Our target is a bacterial head-tail adaptor protein, with this sequence: MSIKLNHFIELFRVEQETDPDGFPVERDVFLASVRAYREDRYGSETWKNRSLFSTATTLFRIRRVPGITLDTRCVVVTEDGRHNILSVEDIRRKGLYWEILAERVDTEGVVKDG

We start from this antibody Fv, numbered sequentially along each chain: VH: QVQLQQSGAELVKPGASVKLSCKASGYTFTDFSIYWVKQRPGQGLEWIGEIQTNSGYTNFNEKFKSKATLTVDKSSSTAYMQLSSLTSEDSAVYYCTRKFLLKYWGQGTLVTVSA VL: DIQMTQSPASLSVSVGETVTITCRASENINNQLAWYQQKQGKSPQLLVYAADALADGVPSRFSGSGSGTQYSLKINSLQSEDFGSYYCQHRDSSRLTFGGGTKLEIK

Every structure and outcome here is a computed prediction, not a measurement.

We begin with VL S93I in CDR-L3, where the serine only grazes the target's R27, V29 and F30. The mutation is expected to weaken the complex. Isoleucine still just brushes V29 and F30, so it probably adds hydrophobic bulk without burying it. The starting design remains our template, meaning the best design so far, on which each new variant is built.

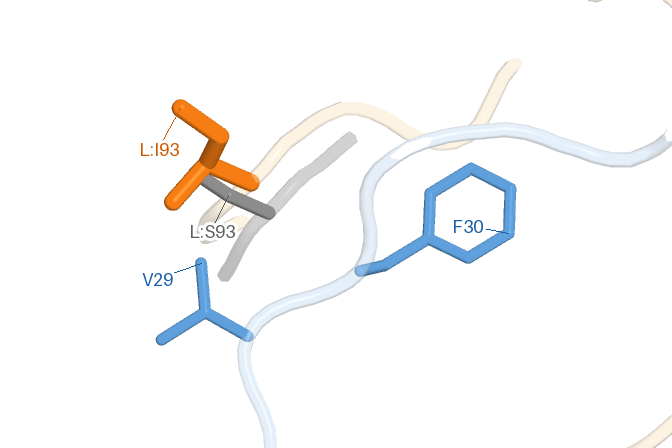
VL S93I beside target V29 and F30, with the old side chain in gray, the new one in orange and target residues in blue. These views use one predicted model apiece and draw its polar contacts as dashes; the text counts only contacts that most of the models share.

Next is VH R98K in CDR-H3, where the arginine makes marginal contact with target E79. Once the swap is made, the predicted interaction is about as strong as before. Lysine keeps both the positive charge and the faint contact, which may be why little changes. We keep the template.

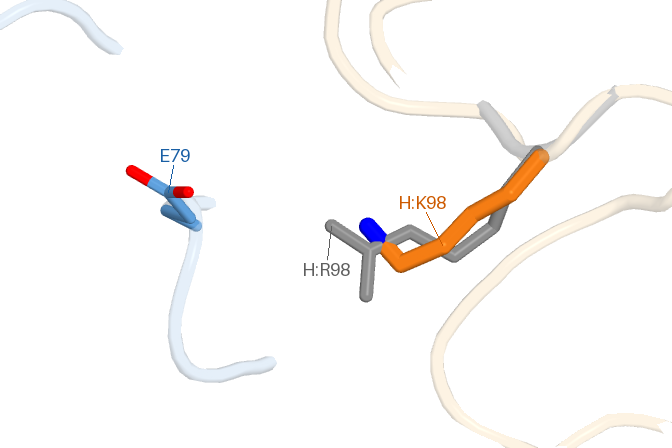
VH R98K next to target E79.

Now consider VL Q32Y+D92S. In CDR-L1, Q32 rests against target A32 and hydrogen-bonds to the backbone of target S33, while D92, in CDR-L3, skims target F30. With both mutations installed, the antibody is predicted to be a better binder.

The tyrosine keeps the backbone bond and lies against F30 and S33, whereas the serine has no lasting contact. Elsewhere, VH D31 gains a hydrogen bond to the backbone of target R82, VH K99 is no longer close to that arginine's like charge, and VH L101 loses its backbone bond to target E10. Aromatic packing on F30 is a plausible reason for the gain, but we cannot separate the two mutations. Both enter the template.

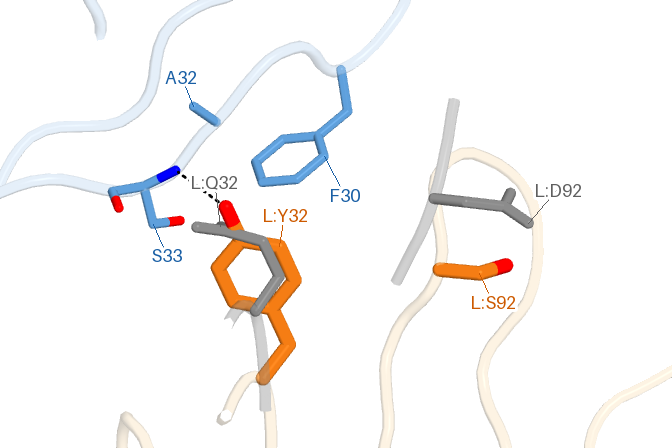
VL Q32Y+D92S with target F30, A32 and S33.

From there we try VH F32L + VL S93R. VH F32, in CDR-H1, sits against the target's V77, T78 and G81, and VL S93 now leans on target F30. This variant is predicted to associate far less readily than the template.

Leucine holds on to V77 alone, and the arginine settles against target V29. The bonds from VH D31 and VL Y32 to the target backbone disappear, although VH K99 gains a salt bridge to target D28. A smaller side chain may underfill the space the phenylalanine occupied, but either mutation could be responsible, and we keep neither.

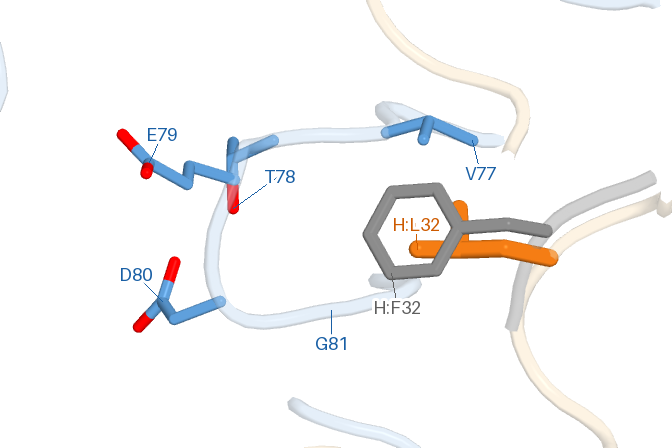
VH F32L beside the target stretch from V77 to G81.

In VH N54Y + VL Y32N, we change a CDR-H2 asparagine that lightly touches target D28 and R82, along with the tyrosine that covers target F30 and bonds to the S33 backbone. With these in place, the modelled antibody falls far short of the template.

VH Y54 only brushes target E26 and R82, VL N32 hardly reaches F30 and S33, and VH D31 loses its bond to the R82 backbone. This fits the idea that the ring at VL 32 matters, though the new VH tyrosine may carry its own cost. The template stands.

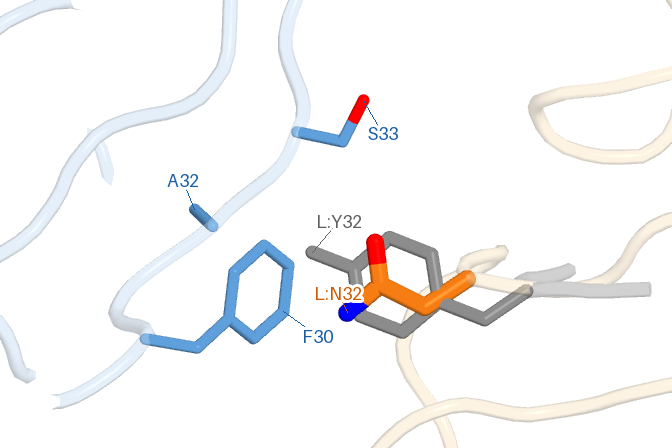
VL Y32N with target F30, A32 and S33.

We turn to VH F100L + VL Y49I. F100, in CDR-H3, spans the target's F8, I9 and E10 as well as V77, T78 and E79. The framework residue VL Y49 also rests on F8. The variant shows poorer predicted binding.

The isoleucine still contacts F8, but the leucine lets go of F8 and E79. VL Y32 also loses its F30 packing and its S33 bond. Leucine probably cannot cover this broad patch as a flat ring does, although the VL mutation may contribute. Both are dropped.

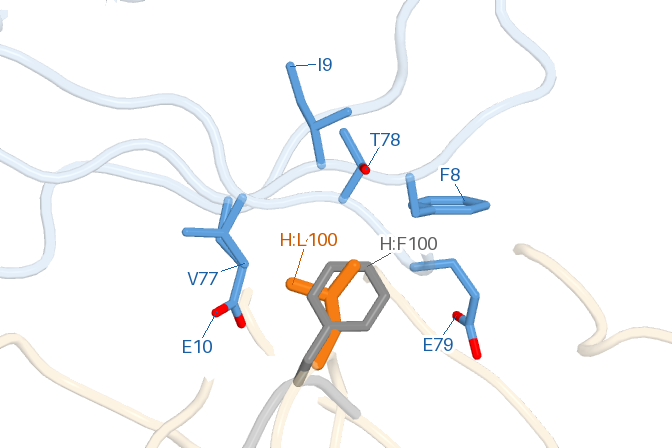
VH F100L among target F8, I9, E10, V77, T78 and E79.

Now take VH Y57L+L101P. Y57, in CDR-H2, lies along target V25 and R27, and L101, in CDR-H3, contacts target F8. The pair is expected to weaken the complex severely. No reliable binding pose emerges, so we have no new contacts to read. Proline restricts the backbone and lacks an amide hydrogen, which might distort CDR-H3, and losing the tyrosine ring might cost packing. Both ideas are conjecture, and we stay with the template.

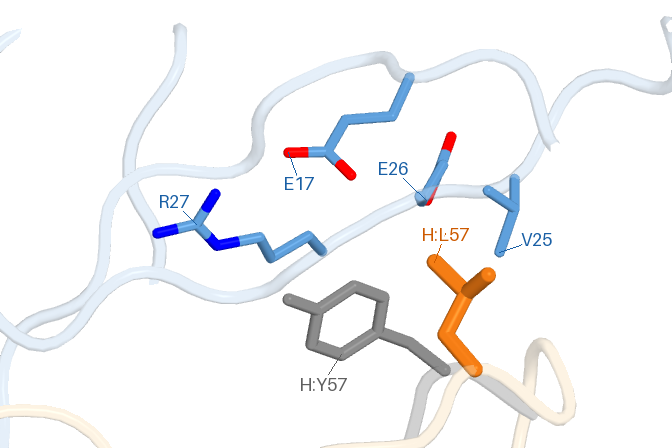
VH Y57L, laid onto the template's pose, near target E17, V25, E26 and R27.

VH Y27I alters a CDR-H1 residue with no persistent target contact. Once it is made, the computed interaction is undermined. Isoleucine makes no steady contact either, so the contacts do not explain the result. Perhaps the tyrosine supports the shape of its loop. We retain it.

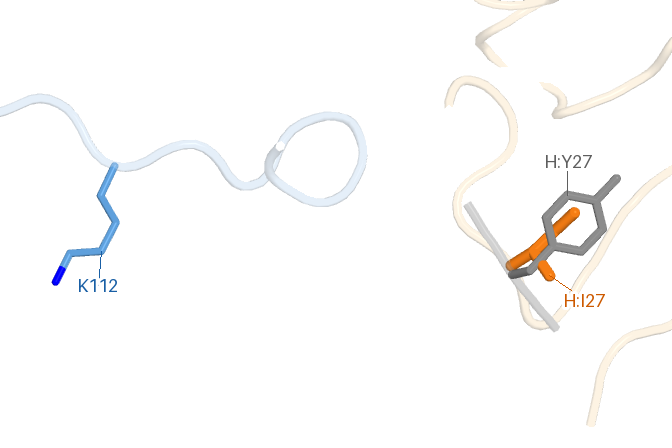
VH Y27I shown with target K112.

Next comes VH T28I+Y104E. T28, in CDR-H1, grazes target R104 and D106, while Y104, in CDR-H3, hydrogen-bonds to target E79. With the pair installed, we get a predicted inferior binder.

The isoleucine only skims target R104 and T107. The glutamate replaces a hydrogen bond with a negative charge close to E79, and VL Y32 loses its bond to the target backbone. Repulsion is the likeliest explanation, though it is not tested alone. The template is unchanged.

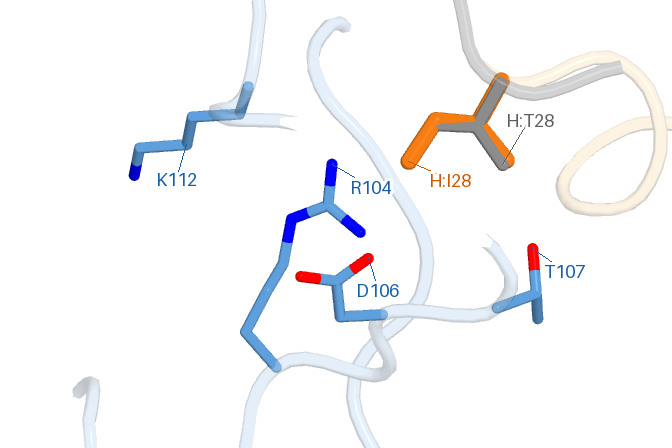
VH T28I near target R104, D106, T107 and K112.

With VH L101H, we return to the leucine that rests on target F8. This variant is predicted to associate more readily than the template. Histidine also sits against F8, while VH F100 loses its contact with that ring and VH D31 its bond to the target R82 backbone. The flat imidazole may suit an aromatic neighbor better than leucine does, but the contacts alone do not account for the gain. H101 joins the template.

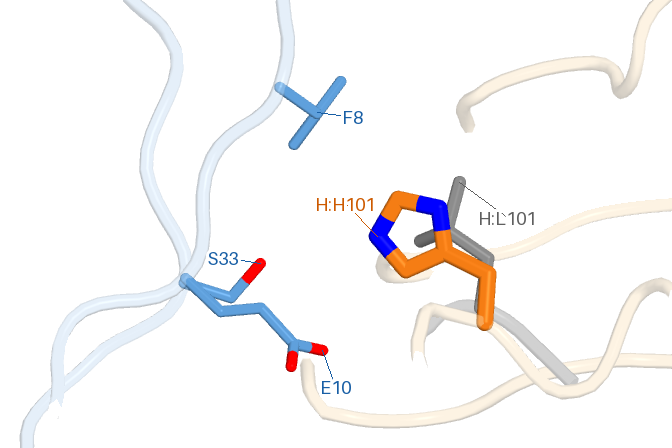
VH L101H with target F8, E10 and S33.

VH F32W enlarges the ring that lies against target V77, T78 and G81. With tryptophan in place, the antibody is predicted to underperform the template by a wide margin.

Tryptophan actually reaches further, touching target V77, E79, D80 and G81 and bonding to the T78 backbone. But VH H101 leaves target F8, VH Y104 loses its bond to E79, and VL D56 comes close to E79's like charge. The larger ring probably disturbs the fit elsewhere. Together with the earlier leucine variant, this suggests a site sized for phenylalanine, which we keep.

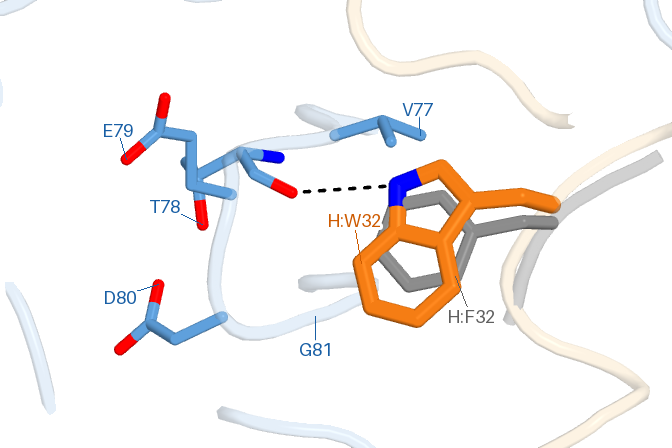
VH F32W beside target V77, T78, E79, D80 and G81.

VH Y57W enlarges another ring, the one lying along target V25 and R27. The variant shows essentially unchanged predicted binding. Tryptophan preserves that packing and adds a hydrogen bond to target E17. Either aromatic seems to serve, and the new bond may merely replace one to water. Tyrosine stays.

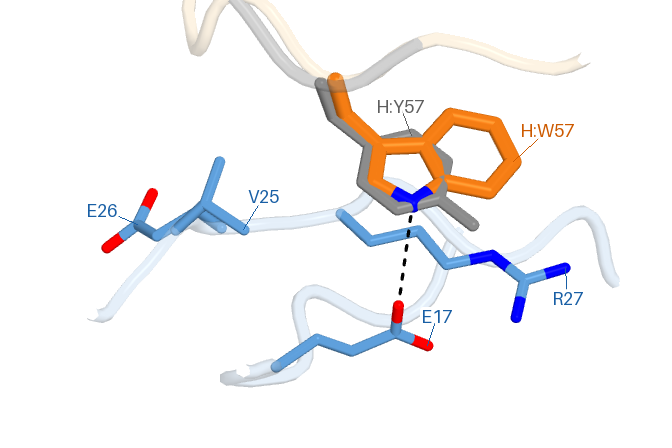
VH Y57W with target E17, V25, E26 and R27.

VH T30K replaces a CDR-H1 threonine that only just reaches target E108. It is expected to leave the complex about as stable as before. The lysine lies against target T107, and VH D31 regains its bond to the target R82 backbone. The new packing may be too peripheral to matter, and we do not adopt the mutation.

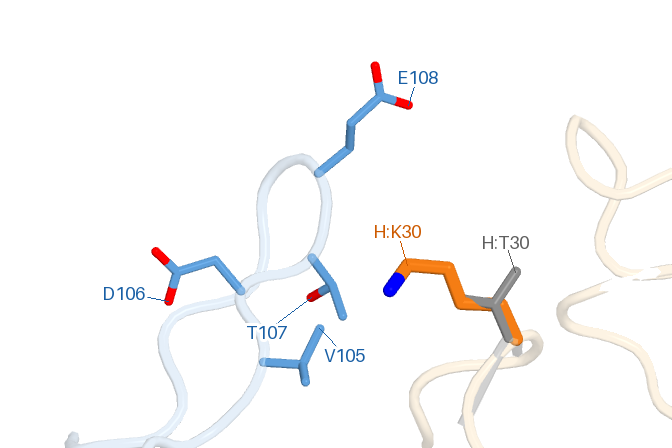
VH T30K near target V105, D106, T107 and E108.

One position along is VH D31W. The aspartate contacts target G81 and R82 and forms a salt bridge with target R104. Once it is replaced, the predicted strength of the interaction is roughly preserved. Tryptophan spreads over the target's D80, G81, R82, R104, V105 and T107. However, the salt bridge goes, as do VH F32's contact with G81 and VH Y104's bond to target E79. Gains and losses plausibly cancel, and D31 remains.

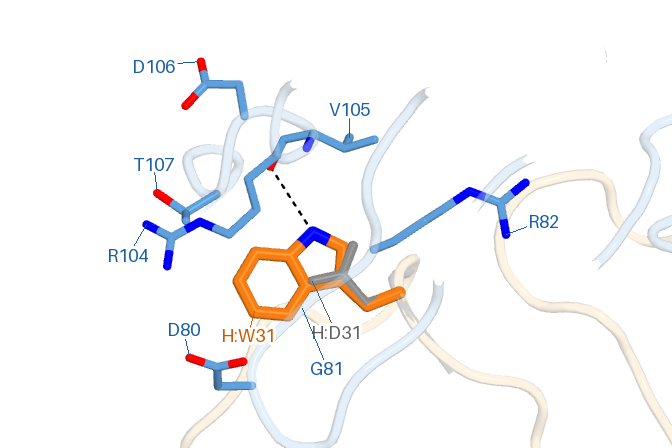
VH D31W against target D80 to R82 and R104 to T107.

VH K99S shortens a CDR-H3 lysine that, in this template, rests on target F12 without forming a salt bridge. With serine installed, the antibody is predicted to be a superior binder. Serine has no stable target contact, but VH D31 recovers its bond to the target R82 backbone. That bond also returned with VH T30K, without benefit, so it is unlikely to be the whole reason. Removing a long, charged side chain may relieve crowding or the cost of burying its charge. We carry S99 forward.

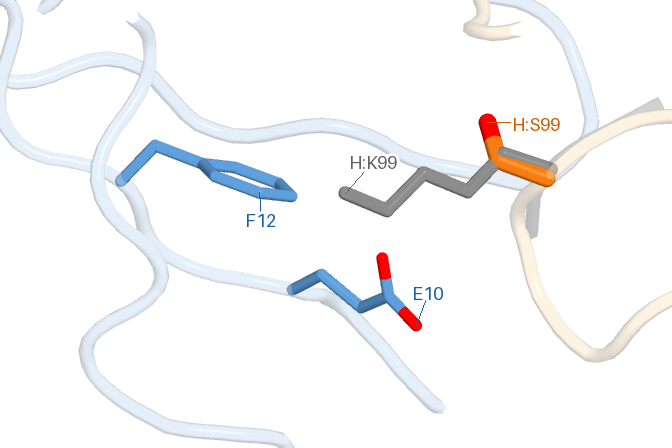
VH K99S with target E10 and F12.

The best design overall therefore carries VH K99S+L101H and VL Q32Y+D92S. Its interface is modelled with confidence, and it is predicted to bind far better than the start. Here is its sequence: VH: QVQLQQSGAELVKPGASVKLSCKASGYTFTDFSIYWVKQRPGQGLEWIGEIQTNSGYTNFNEKFKSKATLTVDKSSSTAYMQLSSLTSEDSAVYYCTRSFHLKYWGQGTLVTVSA VL: DIQMTQSPASLSVSVGETVTITCRASENINNYLAWYQQKQGKSPQLLVYAADALADGVPSRFSGSGSGTQYSLKINSLQSEDFGSYYCQHRSSSRLTFGGGTKLEIK

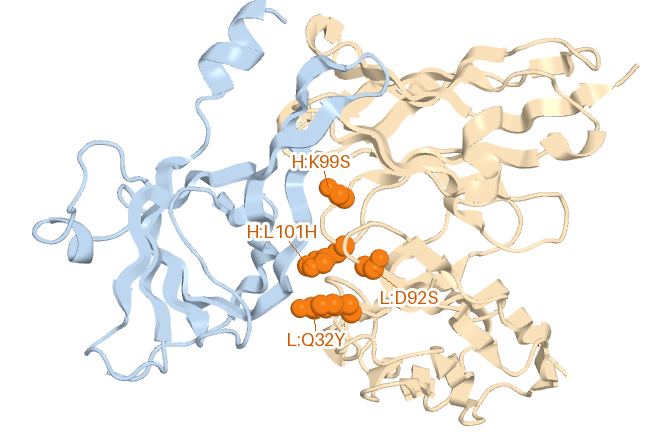
The whole final complex, with the target in pale blue, the antibody in pale orange, and VH K99S+L101H and VL Q32Y+D92S as orange spheres.

So what does this target want? The predictions favor rings laid across its strands. VH F100 bridges the target's F8 to E10 and V77 to E79, and VH F32 fits against target V77 and G81. Histidine at VH 101 joins VL Y49 around target F8. Tyrosine at VL 32, which arrived together with VL S92, covers target F30 and bonds to the S33 backbone. Either tyrosine or tryptophan serves at VH 57, over target V25 and R27.

Around those rings, the favored design matches charges: VH D31 with target R104, VH R98 with target E79, and VL R91 with target E10. VH Y104 hydrogen-bonds to E79, and VH Q52 and S55 to the target backbone at D28 and E26. At VH 99, small, neutral serine is preferred to lysine, while VH 30, 31 and 98 tolerate the replacements tried.

The predictions argue against tryptophan at VH 32 and isoleucine at VH 27 or VL 93. Less certainly, because these mutations came in pairs, they disfavor removing the interface rings, putting proline at VH 101, or placing an acid beside target E79. Above all, they favor side chains that fit without disturbing their neighbors over side chains that simply touch more of the target.